# Fitting a minibinder to an AMP-binding enzyme

A protein surface that mixes exposed tryptophans, glycine backbone and charges of both signs poses an awkward chemical problem. A partner has to cover greasy rings without leaving the polar groups beside them stripped of water and unpaired. The site here was such a surface, on an AMP-binding enzyme from Gammaproteobacteria, and the partner was a helical minibinder of 69 residues.

Target sequence: MIKSGGEWVSSLALEDLIGQHPDVAAVAVVARPDPDWGECPHALVVARPDDDQLDAEAIRSHLQQYVDAGRISSWWVPREIELVDDIPRTSVGKIDKKAIRHRLAQS

Starting binder: GIYEAARRVLDAFERHRNDPRVANMSDADLFRAIYRMLRDRAPGVSDRDLARAAYDVLLGYMIFRALNQ

Here is the predicted structure of the unmutated complex.
Amino acid sequence: MIKSGGEWVSSLALEDLIGQHPDVAAVAVVARPDPDWGECPHALVVARPDDDQLDAEAIRSHLQQYVDAGRISSWWVPREIELVDDIPRTSVGKIDKKAIRHRLAQS
Amino acid sequence: GIYEAARRVLDAFERHRNDPRVANMSDADLFRAIYRMLRDRAPGVSDRDLARAAYDVLLGYMIFRALNQ
């Protein structure tokens, strides 16, 4: 769970929504500390191999449809969306959110 | 107190006015966000006083946006 702007955001549910975009192959969502909002969602997204057009704005537009429909609030839209080649994984192949959070804390 | 919380919340919205996450909020969404943030930052304040403070912050923010187009 991520608390942003006084609202709770489910990282799991948000990953599911982003993953519904047809050009998304993988996604991980973590909380990033924010001095004004408490936390903000931060997304790492891998595009499908046959796609070269997916960008952060396409993902924001995808999520904005849910916001406009009243299904989620705008606090669910990640403040930052990174398009990456690979998402960090543990030695057993699970997405390593601890490694993601550690890397983001250094920036 | 409620006055300090209101200033901090107003400042946050002013700093982020051009963030699409904020810029795309309706007035109703803004009021709800402001109310929740004030409630978290000023525990023990009545719902009536929180609602009044949230309305004052919303008006202040709307004036700020109009002046900073």

All structures were computed, and every verdict on binding came from a prediction about the interface, not from a measurement. Each mutant was built on the best design so far, called the working design, and compared with it. Mutations always refer to the binder.

## 1. H16E/R21D

The first mutant placed acids at H16 in helix 1 and R21 in helix 2. The starting binder had no reliable pose, so neither residue had known contacts. Predicted affinity fell. The mutant could not be placed with confidence either, leaving no structural explanation, and the starting sequence remained the working design.

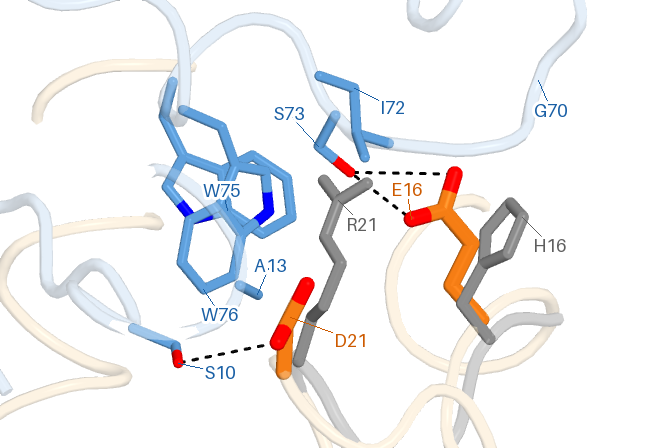
H16E/R21D near target S73, W75 and W76, with the old binder laid onto the new pose; old side chains are gray, new ones orange and target residues blue. Each close-up shows one of several predicted models, with close polar atoms joined by dashes; a bond that most other predictions lack is treated as absent in the text.

## 2. R21H/R41H

Histidines replaced R21 and helix 3's R41, whose partners were still unknown. The prediction was for reduced binding, again without a trustworthy pose. Like the previous mutant, this one removed positive charge and altered position 21, but the paired changes prevented blaming either residue.

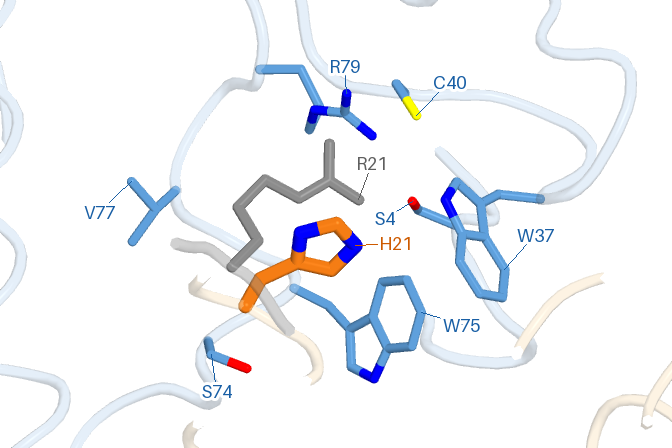
R21H with target W37, S74, W75, V77 and R79.

## 3. D56E

This mutation lengthened an acidic side chain in helix 4, where no contacts could be assigned. Carrying D56E, the binder was essentially unchanged in predicted binding. The pose stayed uncertain, and the mutation was not kept.

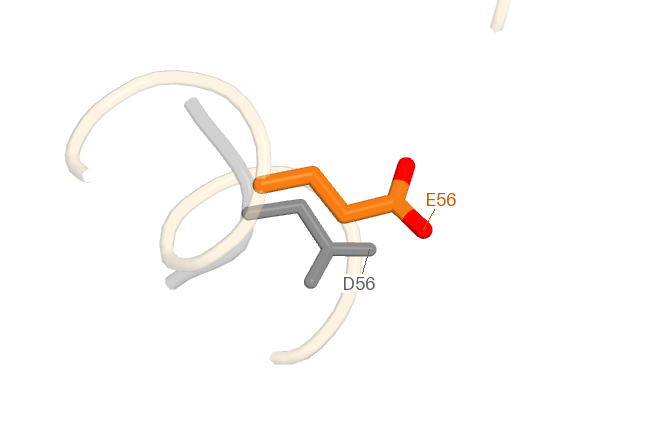
D56E, with no target residue close enough to be drawn.

## 4. A33S

A33 in helix 3, also without known partners, gained a hydroxyl group. The computed outcome was a gain in binding, and a confident pose emerged. S33 lay against target W75 and formed a hydrogen bond with it. A tryptophan offers a ring NH as well as a broad nonpolar face, and a small polar neighbor may have helped fix the binder's orientation against it. A33S entered the working design.

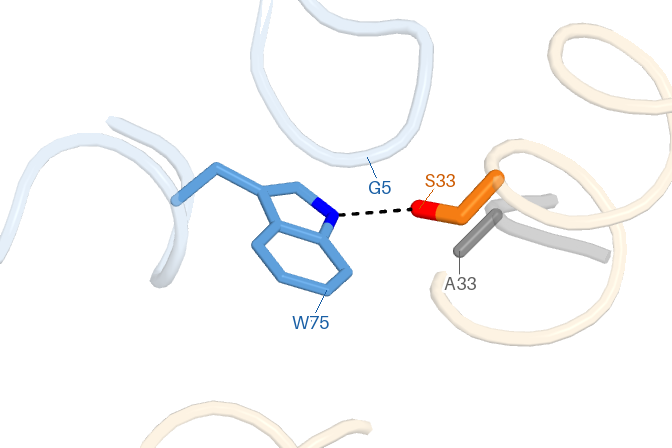
A33S with target G5 and W75.

## 5. R21K/M25Q

In the new pose, binder R21 rested against target W75, V77 and R79, while its backbone hydrogen-bonded to S74. M25, in the following loop, also covered W75. With lysine and glutamine in their places, the model gave greatly impaired binding, and the pose became unreliable. Lysine kept the charge but lacked arginine's flat guanidinium group, while glutamine brought a polar amide to an aromatic surface. Either change could have been responsible.

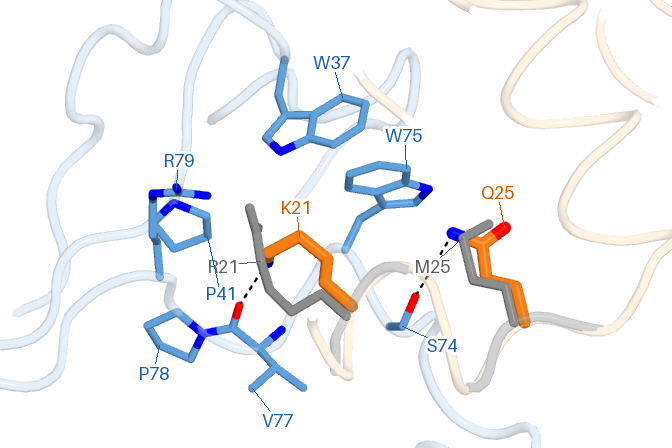
R21K/M25Q with target S74, W75, V77 and R79.

## 6. F13R/R15N

Both mutations fell in helix 1, where F13 touched target W37 and W75 and R15 formed a salt bridge with target D36. This form of the binder was expected to grip the target far less tightly, and it had no dependable pose. Putting a charge between the tryptophans and removing the acid's partner were both plausible costs, though they could not be separated.

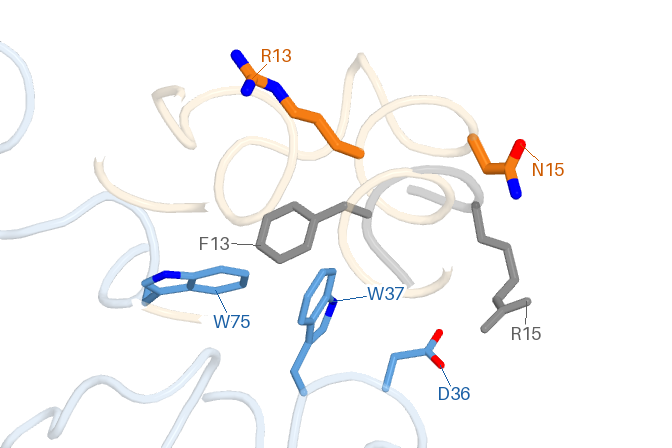
F13R/R15N near target D36, W37 and W75, with the mutant laid onto the earlier design's pose.

## 7. A12K/R21A

Binder A12 in helix 1 sat against target D36 and W37, and R21 lay along the W75, V77 and R79 patch. One was lengthened to lysine and the other trimmed to alanine. Predicted affinity dropped sharply, and the binder could no longer be placed reliably. Lysine might have paired with D36, but it may have been too long for a spot that fitted a methyl group. Alanine at 21 would also have given up most of arginine's packing surface.

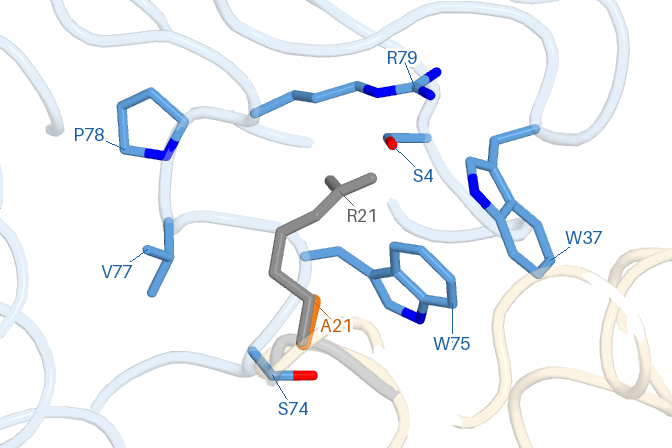
R21A near target S74, W75, V77 and R79, with the mutant laid onto the earlier design's pose.

## 8. M37F

Binder M37 in helix 3 nestled against target G5 and W37. Phenylalanine was predicted to reduce binding severely, and no convincing pose remained. Both residues are hydrophobic, so shape was the likelier cause: methionine can bend into an irregular space that a rigid ring cannot fill without moving its neighbors.

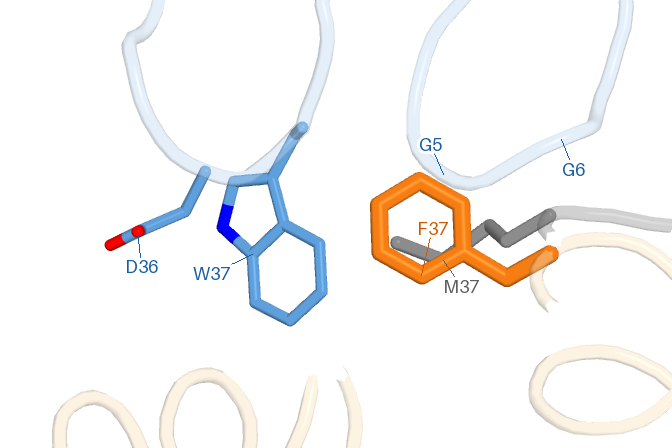
M37F with target G5, G6, D36 and W37.

## 9. N24G

N24 in helix 2 only grazed target Q64. Carrying glycine there, the binder was about the same in modelled binding. Position 24 lost its faint contact, while S33 picked up a hydrogen bond to the backbone of target G5. The asparagine apparently contributed little, but the mutation offered no clear benefit and was set aside.

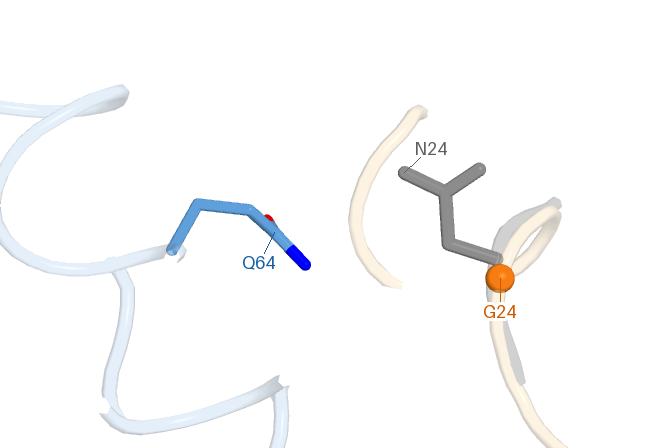
N24G with target Q64.

## 10. R36G

Binder R36 in helix 3 leaned on target G6 and formed a salt bridge with E7. The computed outcome of removing its side chain was a large gain in binding. G36 only brushed G6, but binder R32 now packed against E7. S33 gained a hydrogen bond to the G5 backbone while giving up its packing against W75.

The arginine had probably kept the helix from settling against the target's glycine loop. A salt bridge can look valuable on its own and still cost more in fit than it returns. R36G joined A33S in the working design.

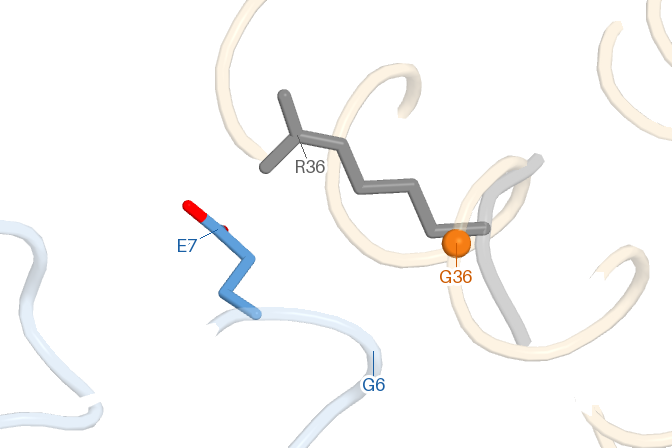
R36G with target G6 and E7.

## 11. F13W/R32L

This mutant enlarged F13, which touched target W37 and W75, and put leucine in place of helix 3's R32, which both packed and paired with target E7. The model returned much weaker binding and an uncertain pose. Tryptophan may have overfilled the aromatic site, and leucine could not balance the glutamate's charge. Neither effect was tested alone.

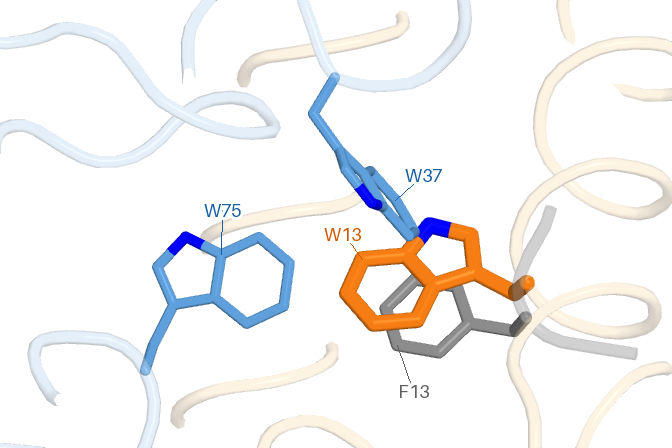
F13W with target W37 and W75.

## 12. G36R/L59I

Arginine returned to position 36, where glycine had skimmed target G6, and L59 in helix 4, which had no lasting target contact, became isoleucine. This binder was predicted to hold the target far less tightly. R36 regained its contacts with G6 and E7, but R32 lost its packing and salt bridge with E7, and S33 lost its bond to G5. I59 stayed off the target. Although an effect of L59I could not be excluded, the result mirrored mutant 10 and supported the idea that a long side chain at 36 displaced better contacts.

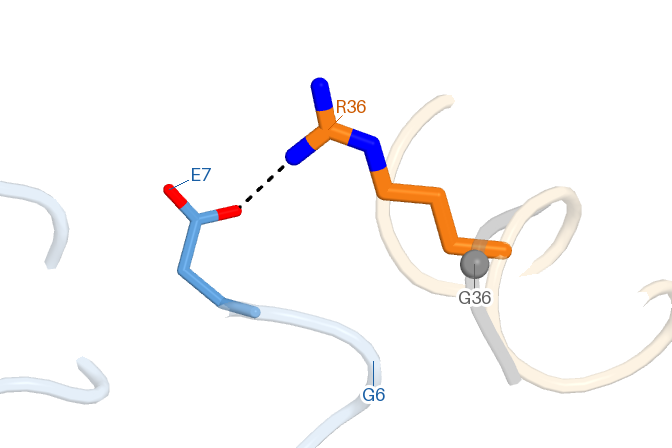
G36R with target G6 and E7.

## 13. M25L

Leucine replaced the loop methionine that lay on target W75. Predicted affinity declined, even though L25 still touched the same tryptophan. The contacts did not explain the loss, though a shorter, branched side chain may have followed the ring less closely.

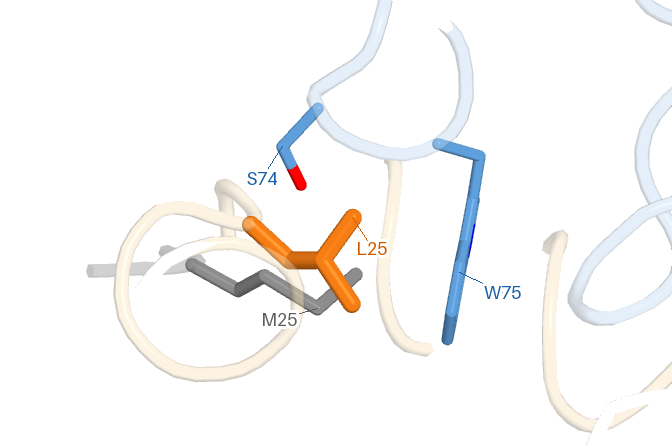
M25L with target S74 and W75.

## 14. G60S

G60 in helix 4 made no steady contact with the target. Serine was predicted to do essentially nothing to binding. It too stayed clear of the target, consistent with a position outside the interface, and the working design kept its glycine.

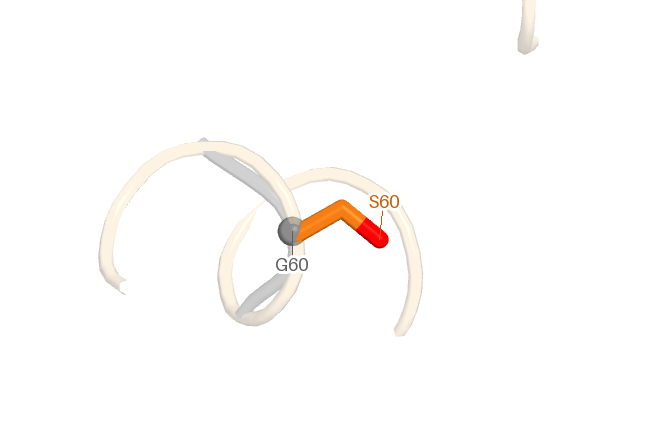
G60S, with no target residue close enough to be drawn.

## 15. A23S/D56A

Neither A23 in helix 2 nor D56 in helix 4 touched the target consistently. Carrying serine and alanine at these positions, the binder was improved in predicted binding. The new residues made no steady contacts either, so any explanation had to be indirect. Alanine favors helices more than aspartate does, and removing an acid changes the overall charge, but neither mutation could be credited alone. Both were carried forward.

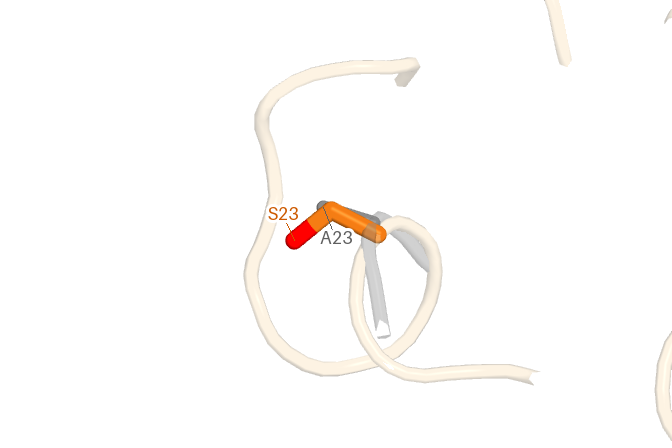
A23S, with no target residue close enough to be drawn.

## 16. S33H

Histidine replaced the helix 3 serine that hydrogen-bonded to both target W75 and the G5 backbone. The computed outcome was a loss of binding. H33 kept the bond to G5 and packed against E7 and W75, but the hydrogen bond to W75 disappeared. Binder F13 also lost contact with W75. Binder R21 exchanged its backbone bond to S74 for packing on W75 and a bond to that residue's backbone, and came close to the like charge of target R79. The larger ring seemed to have disturbed the whole arrangement around W75, and serine was retained.

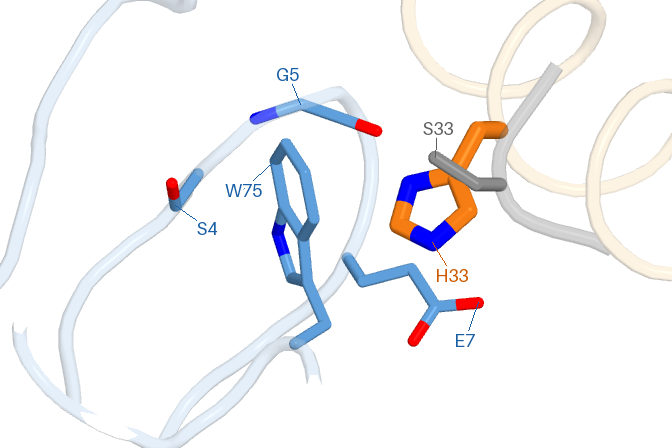
S33H with target G5, E7 and W75.

## What the target wants from a binder

The best design overall was mutant 15, which carried A23S, A33S, R36G and D56A. It had a confident modelled interface and was predicted to bind far better than the starting sequence.

Final binder: GIYEAARRVLDAFERHRNDPRVSNMSDADLFRSIYGMLRDRAPGVSDRDLARAAYAVLLGYMIFRALNQ

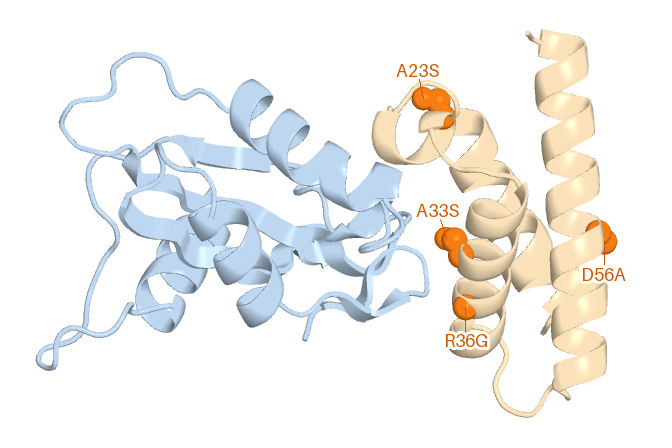
The final complex, with the target pale blue, the binder pale orange and the side chains that differ from the start shown as orange spheres.

The predictions favored close-fitting nonpolar cover for the target's tryptophans. Binder F13 touched both, A12, V22 and M37 lay against W37, and M25 lay against W75. The flexible methionines did better than phenylalanine at 37 or leucine at 25, so hydrophobicity alone was not enough.

Along the target's glycine loop, the predictions favored small side chains. Serine at 33 bonded to both the G5 backbone and W75, outperforming alanine and histidine, while glycine at 36 appeared to let helix 3 settle into place.

Polar contacts surrounded this core. Binder R15 and H16 engaged target D36, R41 bonded to its backbone, and R32 paired with target E7. Binder D40 paired with target K3, although binder R39 left a like charge nearby. R21 bonded through its backbone to target S74 and rested on R79. Every mutant that replaced R21 fared worse, but each also carried a second mutation, as did those that altered positions 12, 13, 15, 16, 32 and 41.

The predictions argued against extra bulk at 33, 36 and 37 and, less certainly, against polar replacements on the tryptophans or removal of the partners of target D36 and E7. Above all, they favored keeping the surrounding contacts seated over adding an isolated salt bridge or more packing at one position.